Interviewer: The target is tRNA (cytidine(56)-2'-O)-methyltransferase from Methanothermobacter thermautotrophicus.

Target sequence: MDVKVLRLGHRPSRDARITTHVCLTARAFGASEVILSGEEDPKLMEGVEDVVRRWGGPFSVVYRRNWQGVIDSWKKDGGEVIHLTMYGLPARDVVPGIMDNGKDKLIVVGGARVPGKVYSLADYNVGVTNQPHSEVSSLAVFMHMLLDGAEFDLKFEDARIEVIPQARGKMLREIDDGD

Starting minibinder: GWWIETAAEVEEEYIEYRAYLLLRLAQNQIDYKKNKGTAEGKEDLDYLKDLKEEIPDAYPEYLEELAQAKALEAAAQ

The predicted pose of the binder on its target:
Amino acid sequence: MDVKVLRLGHRPSRDARITTHVCLTARAFGASEVILSGEEDPKLMEGVEDVVRRWGGPFSVVYRRNWQGVIDSWKKDGGEVIHLTMYGLPARDVVPGIMDNGKDKLIVVGGARVPGKVYSLADYNVGVTNQPHSEVSSLAVFMHMLLDGAEFDLKFEDARIEVIPQARGKMLREIDDGD
Amino acid sequence: GWWIETAAEVEEEYIEYRAYLLLRLAQNQIDYKKNKGTAEGKEDLDYLKDLKEEIPDAYPEYLEELAQAKALEAAAQ
């Protein structure tokens, strides 16, 4: 099952931090790609590419001006579209029916303004929860529910750095490309 | 979204979004004329069709969102 994220309505001057966190969360929780729409932000994309070079992949960030074209292509190829929104049906009621159906998932997360057509084009509009919080936290929890913890076992290929977990303190290991 | 917006925020965001869509429409019309007959021109045409639908759709959606925001603010007083 392939998982990608479509980030709607990105604004470089206002959303750089939150959109960066969407990208890094998507990568860390097992998405293969974030597709940005809204305004272009090559500086943000280069920063995410630098994370991938140092911490490993595979993972990509790409830009597509036409968000509707992304959704239409995904559905045409047999994938499902899940829009994360506080107005959606509870994730607990939706995820059991989709986690094992073999279809690739496009997770759509909005920014400041979401066109109403996103709600009708999505196969599922899902809340994690129905309380206000953020697209980053909804994405992380939804992906955990979708992947059932498999994301905690992910290995990132070609990583140059990794964390060595500690009960107390910080430890990084640099990964040598060998001899 | 993941936050409940004030009427002022709804209005500000709509103004910004409309300006964004109109700039995209203008640029896309130029790109389509330049790229007509190519694969890029096909993509420009598809996007042009979507923009022409989205621009008029955004206004009644904004009016509904604005009315909802005002109603919630009135209920809170």

Designer: Every structure and outcome here is computed rather than measured.

Interviewer: The first trial is Y17E+N28V+D50N. Binder Tyr17 rests against target Arg113, Asn28 grazes target Arg65, and Asp50 hydrogen-bonds to target Asn66 and Gln68. Is an improvement predicted?

Designer: Yes, and this becomes the working design. Glu17 adds a salt bridge to target Arg113, Val28 packs against target Arg65, and Asn50 keeps the hydrogen bond to target Asn66. Charge pairing and packing may both help, but no substitution is isolated.

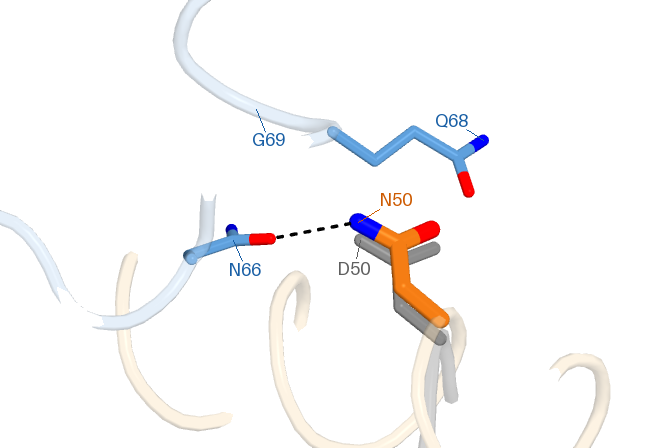
D50N beside target Asn66, Gln68 and Gly69, with the old side chain gray, the new orange and target residues blue. Here and below, any dashes link polar atoms that lie close in one sampled model; only those that persist from model to model count as bonds in the text.

Interviewer: Imagine G1H+E5D+Y47D. Gly1 shares a backbone hydrogen bond with target Gly111, Glu5 brushes target Ala112, and Tyr47 lies against target Arg65 and Asn66. How would affinity compare?

Designer: It is predicted to be far lower, so the working design stays. No reliable bound arrangement emerges, leaving no contacts to explain the loss.

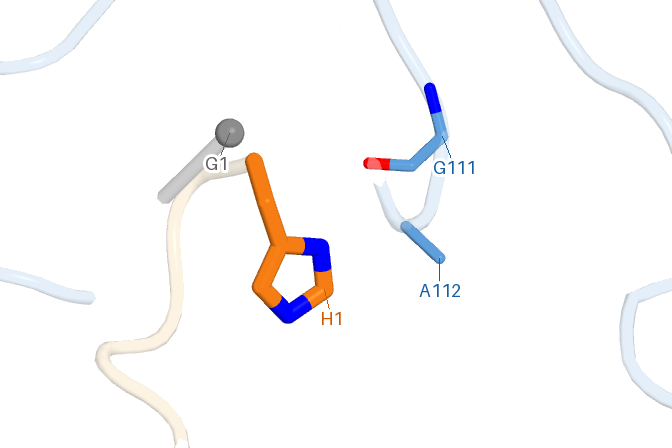
G1H with target Gly111 and Ala112.

Interviewer: Would Y20F+L23R outcompete the working design? Tyr20 contacts target Gly38 and Glu39, hydrogen-bonding to the glycine's backbone, while Leu23 has no consistent partner.

Designer: The prediction says it would, and both substitutions carry forward. Phe20 keeps the packing, suggesting the hydroxyl is dispensable. Arg23 finds no consistent partner either, and Tyr47 gains a hydrogen bond to target Arg65's backbone. Neither substitution can take sole credit.

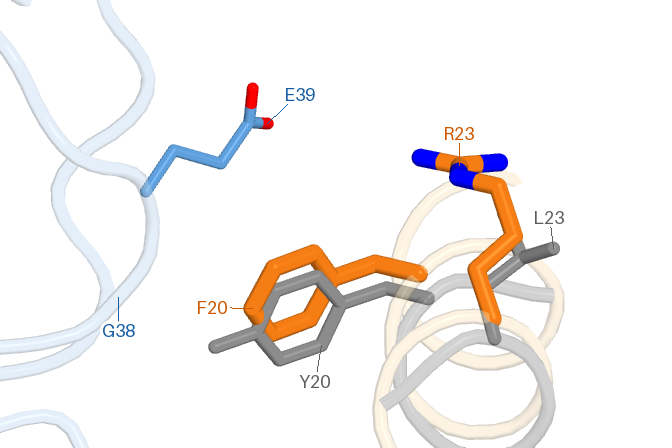
Y20F+L23R with target Gly38 and Glu39.

Interviewer: Glu13 touches target Ala112. Is binding gained or reduced with E13M?

Designer: Neither; predicted binding is about the same, so Glu13 stays. Methionine makes the same contact, which apparently needs no charge.

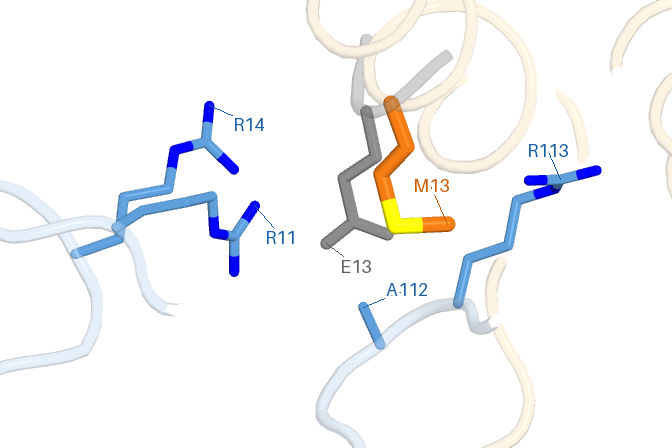
E13M with target Arg11, Arg14, Ala112 and Arg113.

Interviewer: Is W3L+E16Q+N50L an improvement? Trp3 skims target Met86, Pro132 and Glu135, Glu16 salt-bridges target Arg14, and Asn50 hydrogen-bonds to target Asn66.

Designer: No, it is a large predicted step backward. Leu3 only grazes target His133, Gln16 loses the bridge, and Leu50 lies against target Asn66, Trp67 and Gln68 without the hydrogen bond. Losing polar partners or the aromatic ring could be responsible.

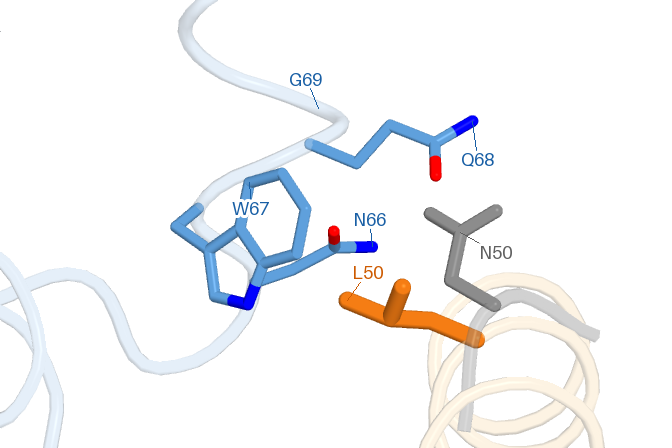
N50L with target Asn66, Trp67 and Gln68.

Interviewer: How would affinity compare with E5I+N50S+E61Y? Glu5 has no stable contact, Asn50 meets target Asn66 and Gln68, and Glu61 hydrogen-bonds to target Gly116's backbone.

Designer: Slightly lower in the model. Ile5 packs against target Ala112 and Arg113, Ser50 keeps both partners, and Tyr61 touches target Gly116 without bonding. The added packing may not repay that lost hydrogen bond.

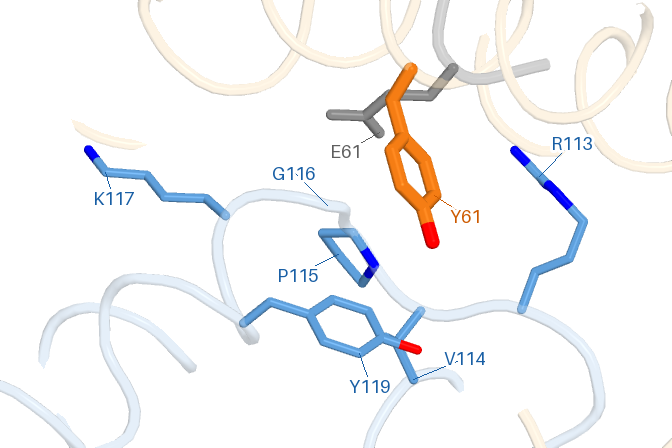
E61Y with target Arg113, Pro115, Gly116 and Lys117.

Interviewer: Would W3L+E5D+Y62Q outcompete the working design? Trp3 makes only glancing contacts, Glu5 none that last, and Tyr62 brushes target Arg113.

Designer: No, it is expected to lose heavily. Leu3 settles against target Thr85, Met86, His133 and Ser134, while binder Trp2 loses target Thr85. Asp5 and Gln62 make little or no contact. Leucine may displace its neighbor, though three changes blur the cause.

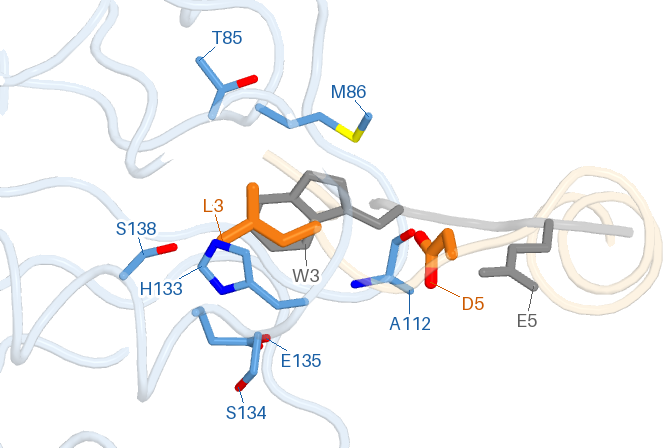
W3L+E5D with target Thr85, Met86, Ala112 and His133.

Interviewer: Is binding gained or reduced with W2H+E12Q+E43V? Trp2 rests on target Thr85, Glu12 salt-bridges target Arg14, and Glu43 hydrogen-bonds to target Asn66.

Designer: Predicted binding is greatly reduced, and the binder cannot be placed with confidence. A smaller, more polar ring and two fewer acids might all contribute.

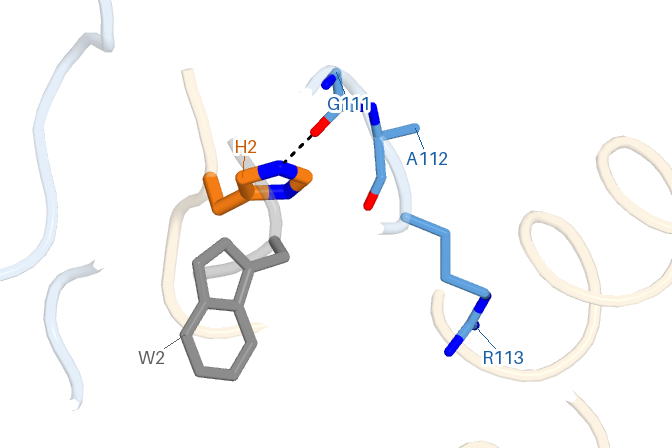
W2H with target Gly111, Ala112 and Arg113, the old binder overlaid on the new pose.

Interviewer: Does N50H+E61S improve things? Asn50 hydrogen-bonds to target Asn66, and Glu61 to target Gly116.

Designer: No, the prediction is a step backward. His50 bonds to target Gln68 instead, and Ser61 only skims target Arg113 and Gly116. Serine is probably too short to replace glutamate, though the switched bond may also cost something.

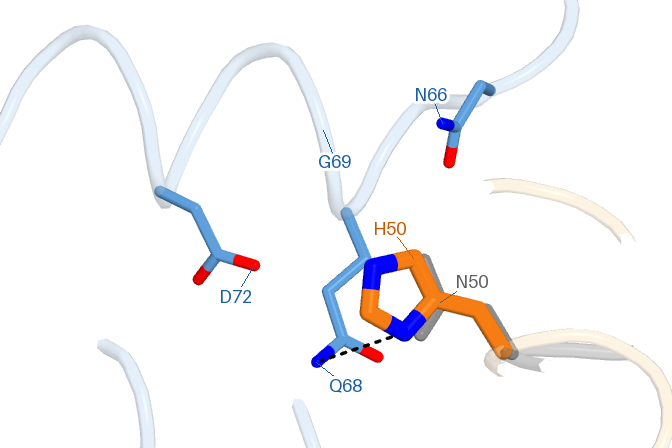
N50H with target Asn66, Gln68, Gly69 and Asp72.

Interviewer: Picture W2F+W3Y, where Trp2 contacts target Thr85 and Trp3 grazes target Met86, Pro132 and Glu135. How does affinity compare?

Designer: Computed affinity is comparable, so both tryptophans stay. Phe2 nestles among target residues including Leu84, Met86, Val128 and His133, and Tyr3 hydrogen-bonds to target Glu135. Other aromatic rings seem acceptable, at least as this pair.

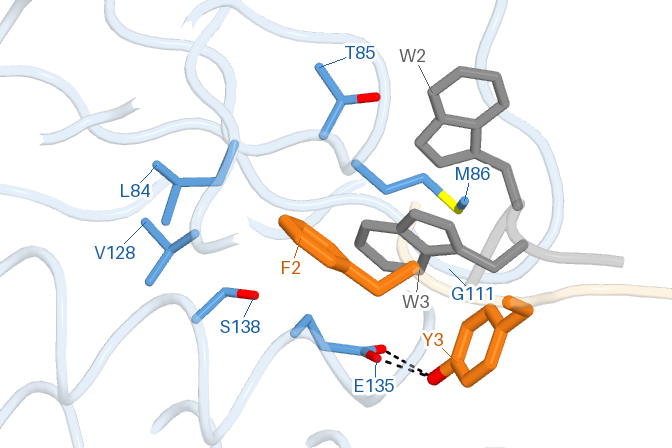
W2F+W3Y with target Leu84, Met86, Val128 and Glu135, the old binder overlaid on the new pose.

Interviewer: Would G1S+D46N beat the working design? Gly1 brushes target Gly111 and Ala112, and Asp46 hydrogen-bonds to target Asn66.

Designer: No, it is predicted to lose. Yet Ser1 adds hydrogen bonds to the target backbone at Leu84, Met86, Gly111 and Ala112, and Asn46 keeps its bond. The contacts don't explain this result.

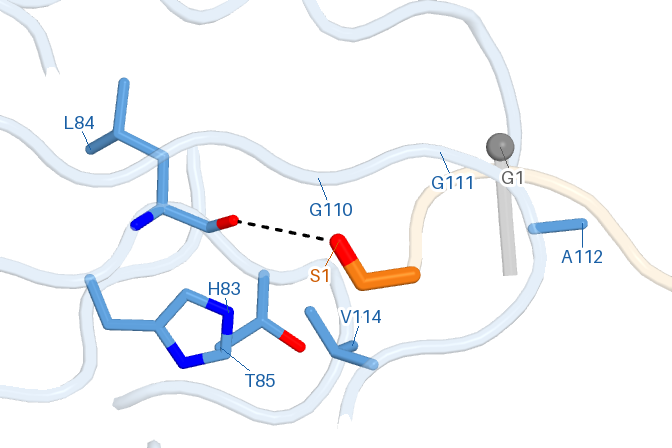
G1S with target Leu84, Thr85, Gly111 and Ala112, the old binder overlaid on the new pose.

Interviewer: Glu5 lacks a regular partner. Does E5M raise or lower binding?

Designer: Neither appreciably, as modelled, so Glu5 remains. Met5 lies against target Ala112 and Arg113, but contacts lost elsewhere may offset that.

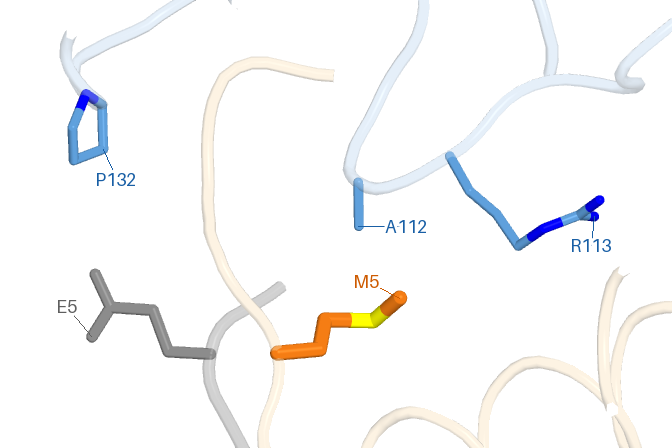
E5M with target Ala112, Arg113 and Pro132.

Interviewer: Is W2M+E54F an improvement? Trp2 touches target Thr85, and Glu54 packs against and hydrogen-bonds to target Trp67.

Designer: No, it is a large predicted setback, with no dependable placement. Both trials that put a residue other than tryptophan or phenylalanine at position 2 fare badly, hinting that a hydrophobic ring matters, but neither isolates it.

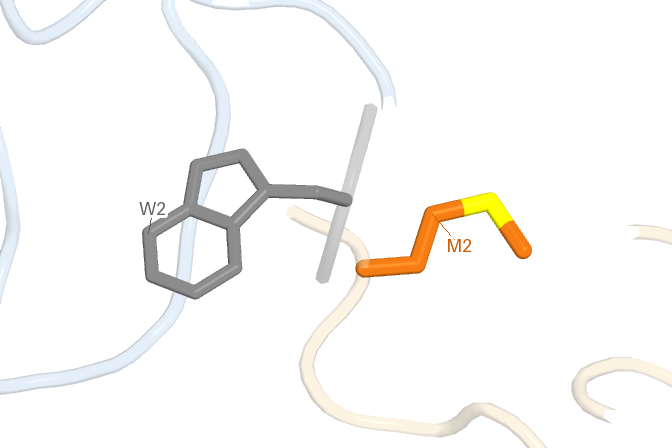
W2M, the old binder overlaid on the new pose, with no target residue near enough to draw.

Interviewer: What happens to affinity with D46K+P56I? Asp46 hydrogen-bonds to target Asn66, while Pro56 has no lasting contact.

Designer: It is roughly unchanged in the prediction, and neither is kept. Lys46 only grazes target Asn66, and Ile56 remains unengaged, so that hydrogen bond looks dispensable.

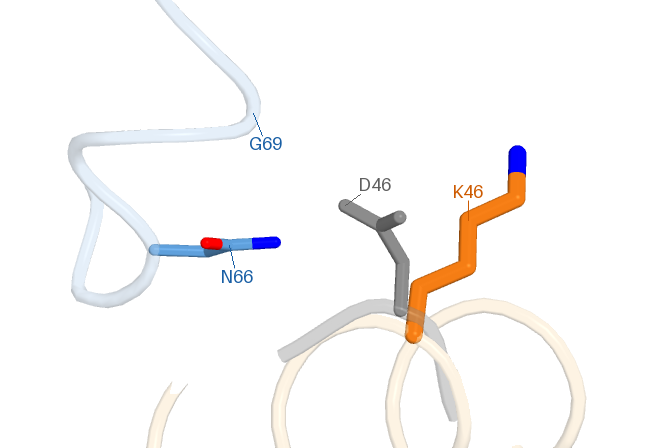
D46K with target Asn66 and Gly69.

Interviewer: Would R24Q outcompete the working design? Arg24 hydrogen-bonds to the target's Tyr63 and Gly38 backbone, and lies against target Arg65.

Designer: Yes, by a slight predicted margin, and it is kept. Gln24 gives up those bonds and merely brushes target Arg65. Relieving repulsion between two positive charges plausibly outweighs the loss.

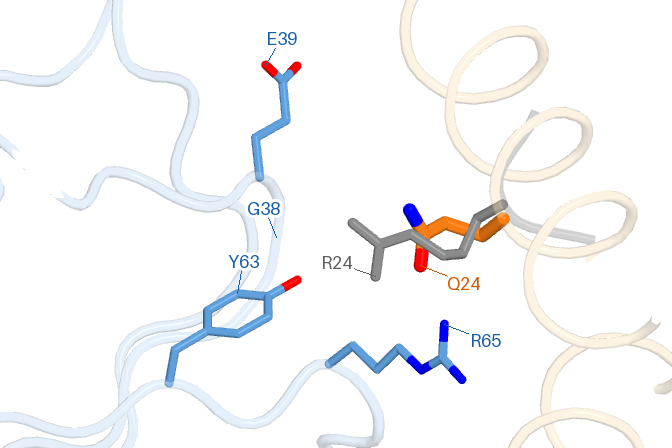
R24Q with target Gly38, Glu39, Tyr63 and Arg65.

Interviewer: Where does that leave the working design?

Designer: It carries Y17E+Y20F+L23R+R24Q+N28V+D50N and is the best overall, predicted to bind far better than the start.

Final sequence: GWWIETAAEVEEEYIEERAFLLRQLAQVQIDYKKNKGTAEGKEDLDYLKNLKEEIPDAYPEYLEELAQAKALEAAAQ

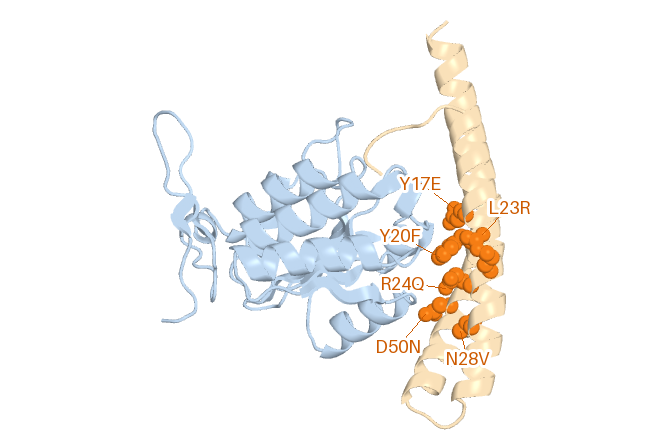
The final complex, target pale blue and binder pale orange, with side chains that differ from the start as orange spheres.

Interviewer: What does this target want from a binder?

Designer: The predictions favor a hydrophobic aromatic at binder position 2, seated among target Leu84, Met86, Val128 and His133, with glycine before it and another aromatic after. They favor acids facing the target's basic residues: Glu13 for target Arg11 and Arg14; Glu17, Glu61 and Glu65 for target Arg113; Asp31 and Asp44 for target Arg65; and Glu53 for target Lys117. Binder Phe20, Val28 and Tyr47 supply packing, while Asn50 and Glu54 hydrogen-bond to target Asn66 and Trp67, respectively.

They lean against arginine at position 24, beside target Arg65. On the evidence of combined substitutions only, they also disfavor leucine at position 3 and replacing Tyr47, Asn50 or Glu61. Extra contacts alone do not reliably improve predicted binding.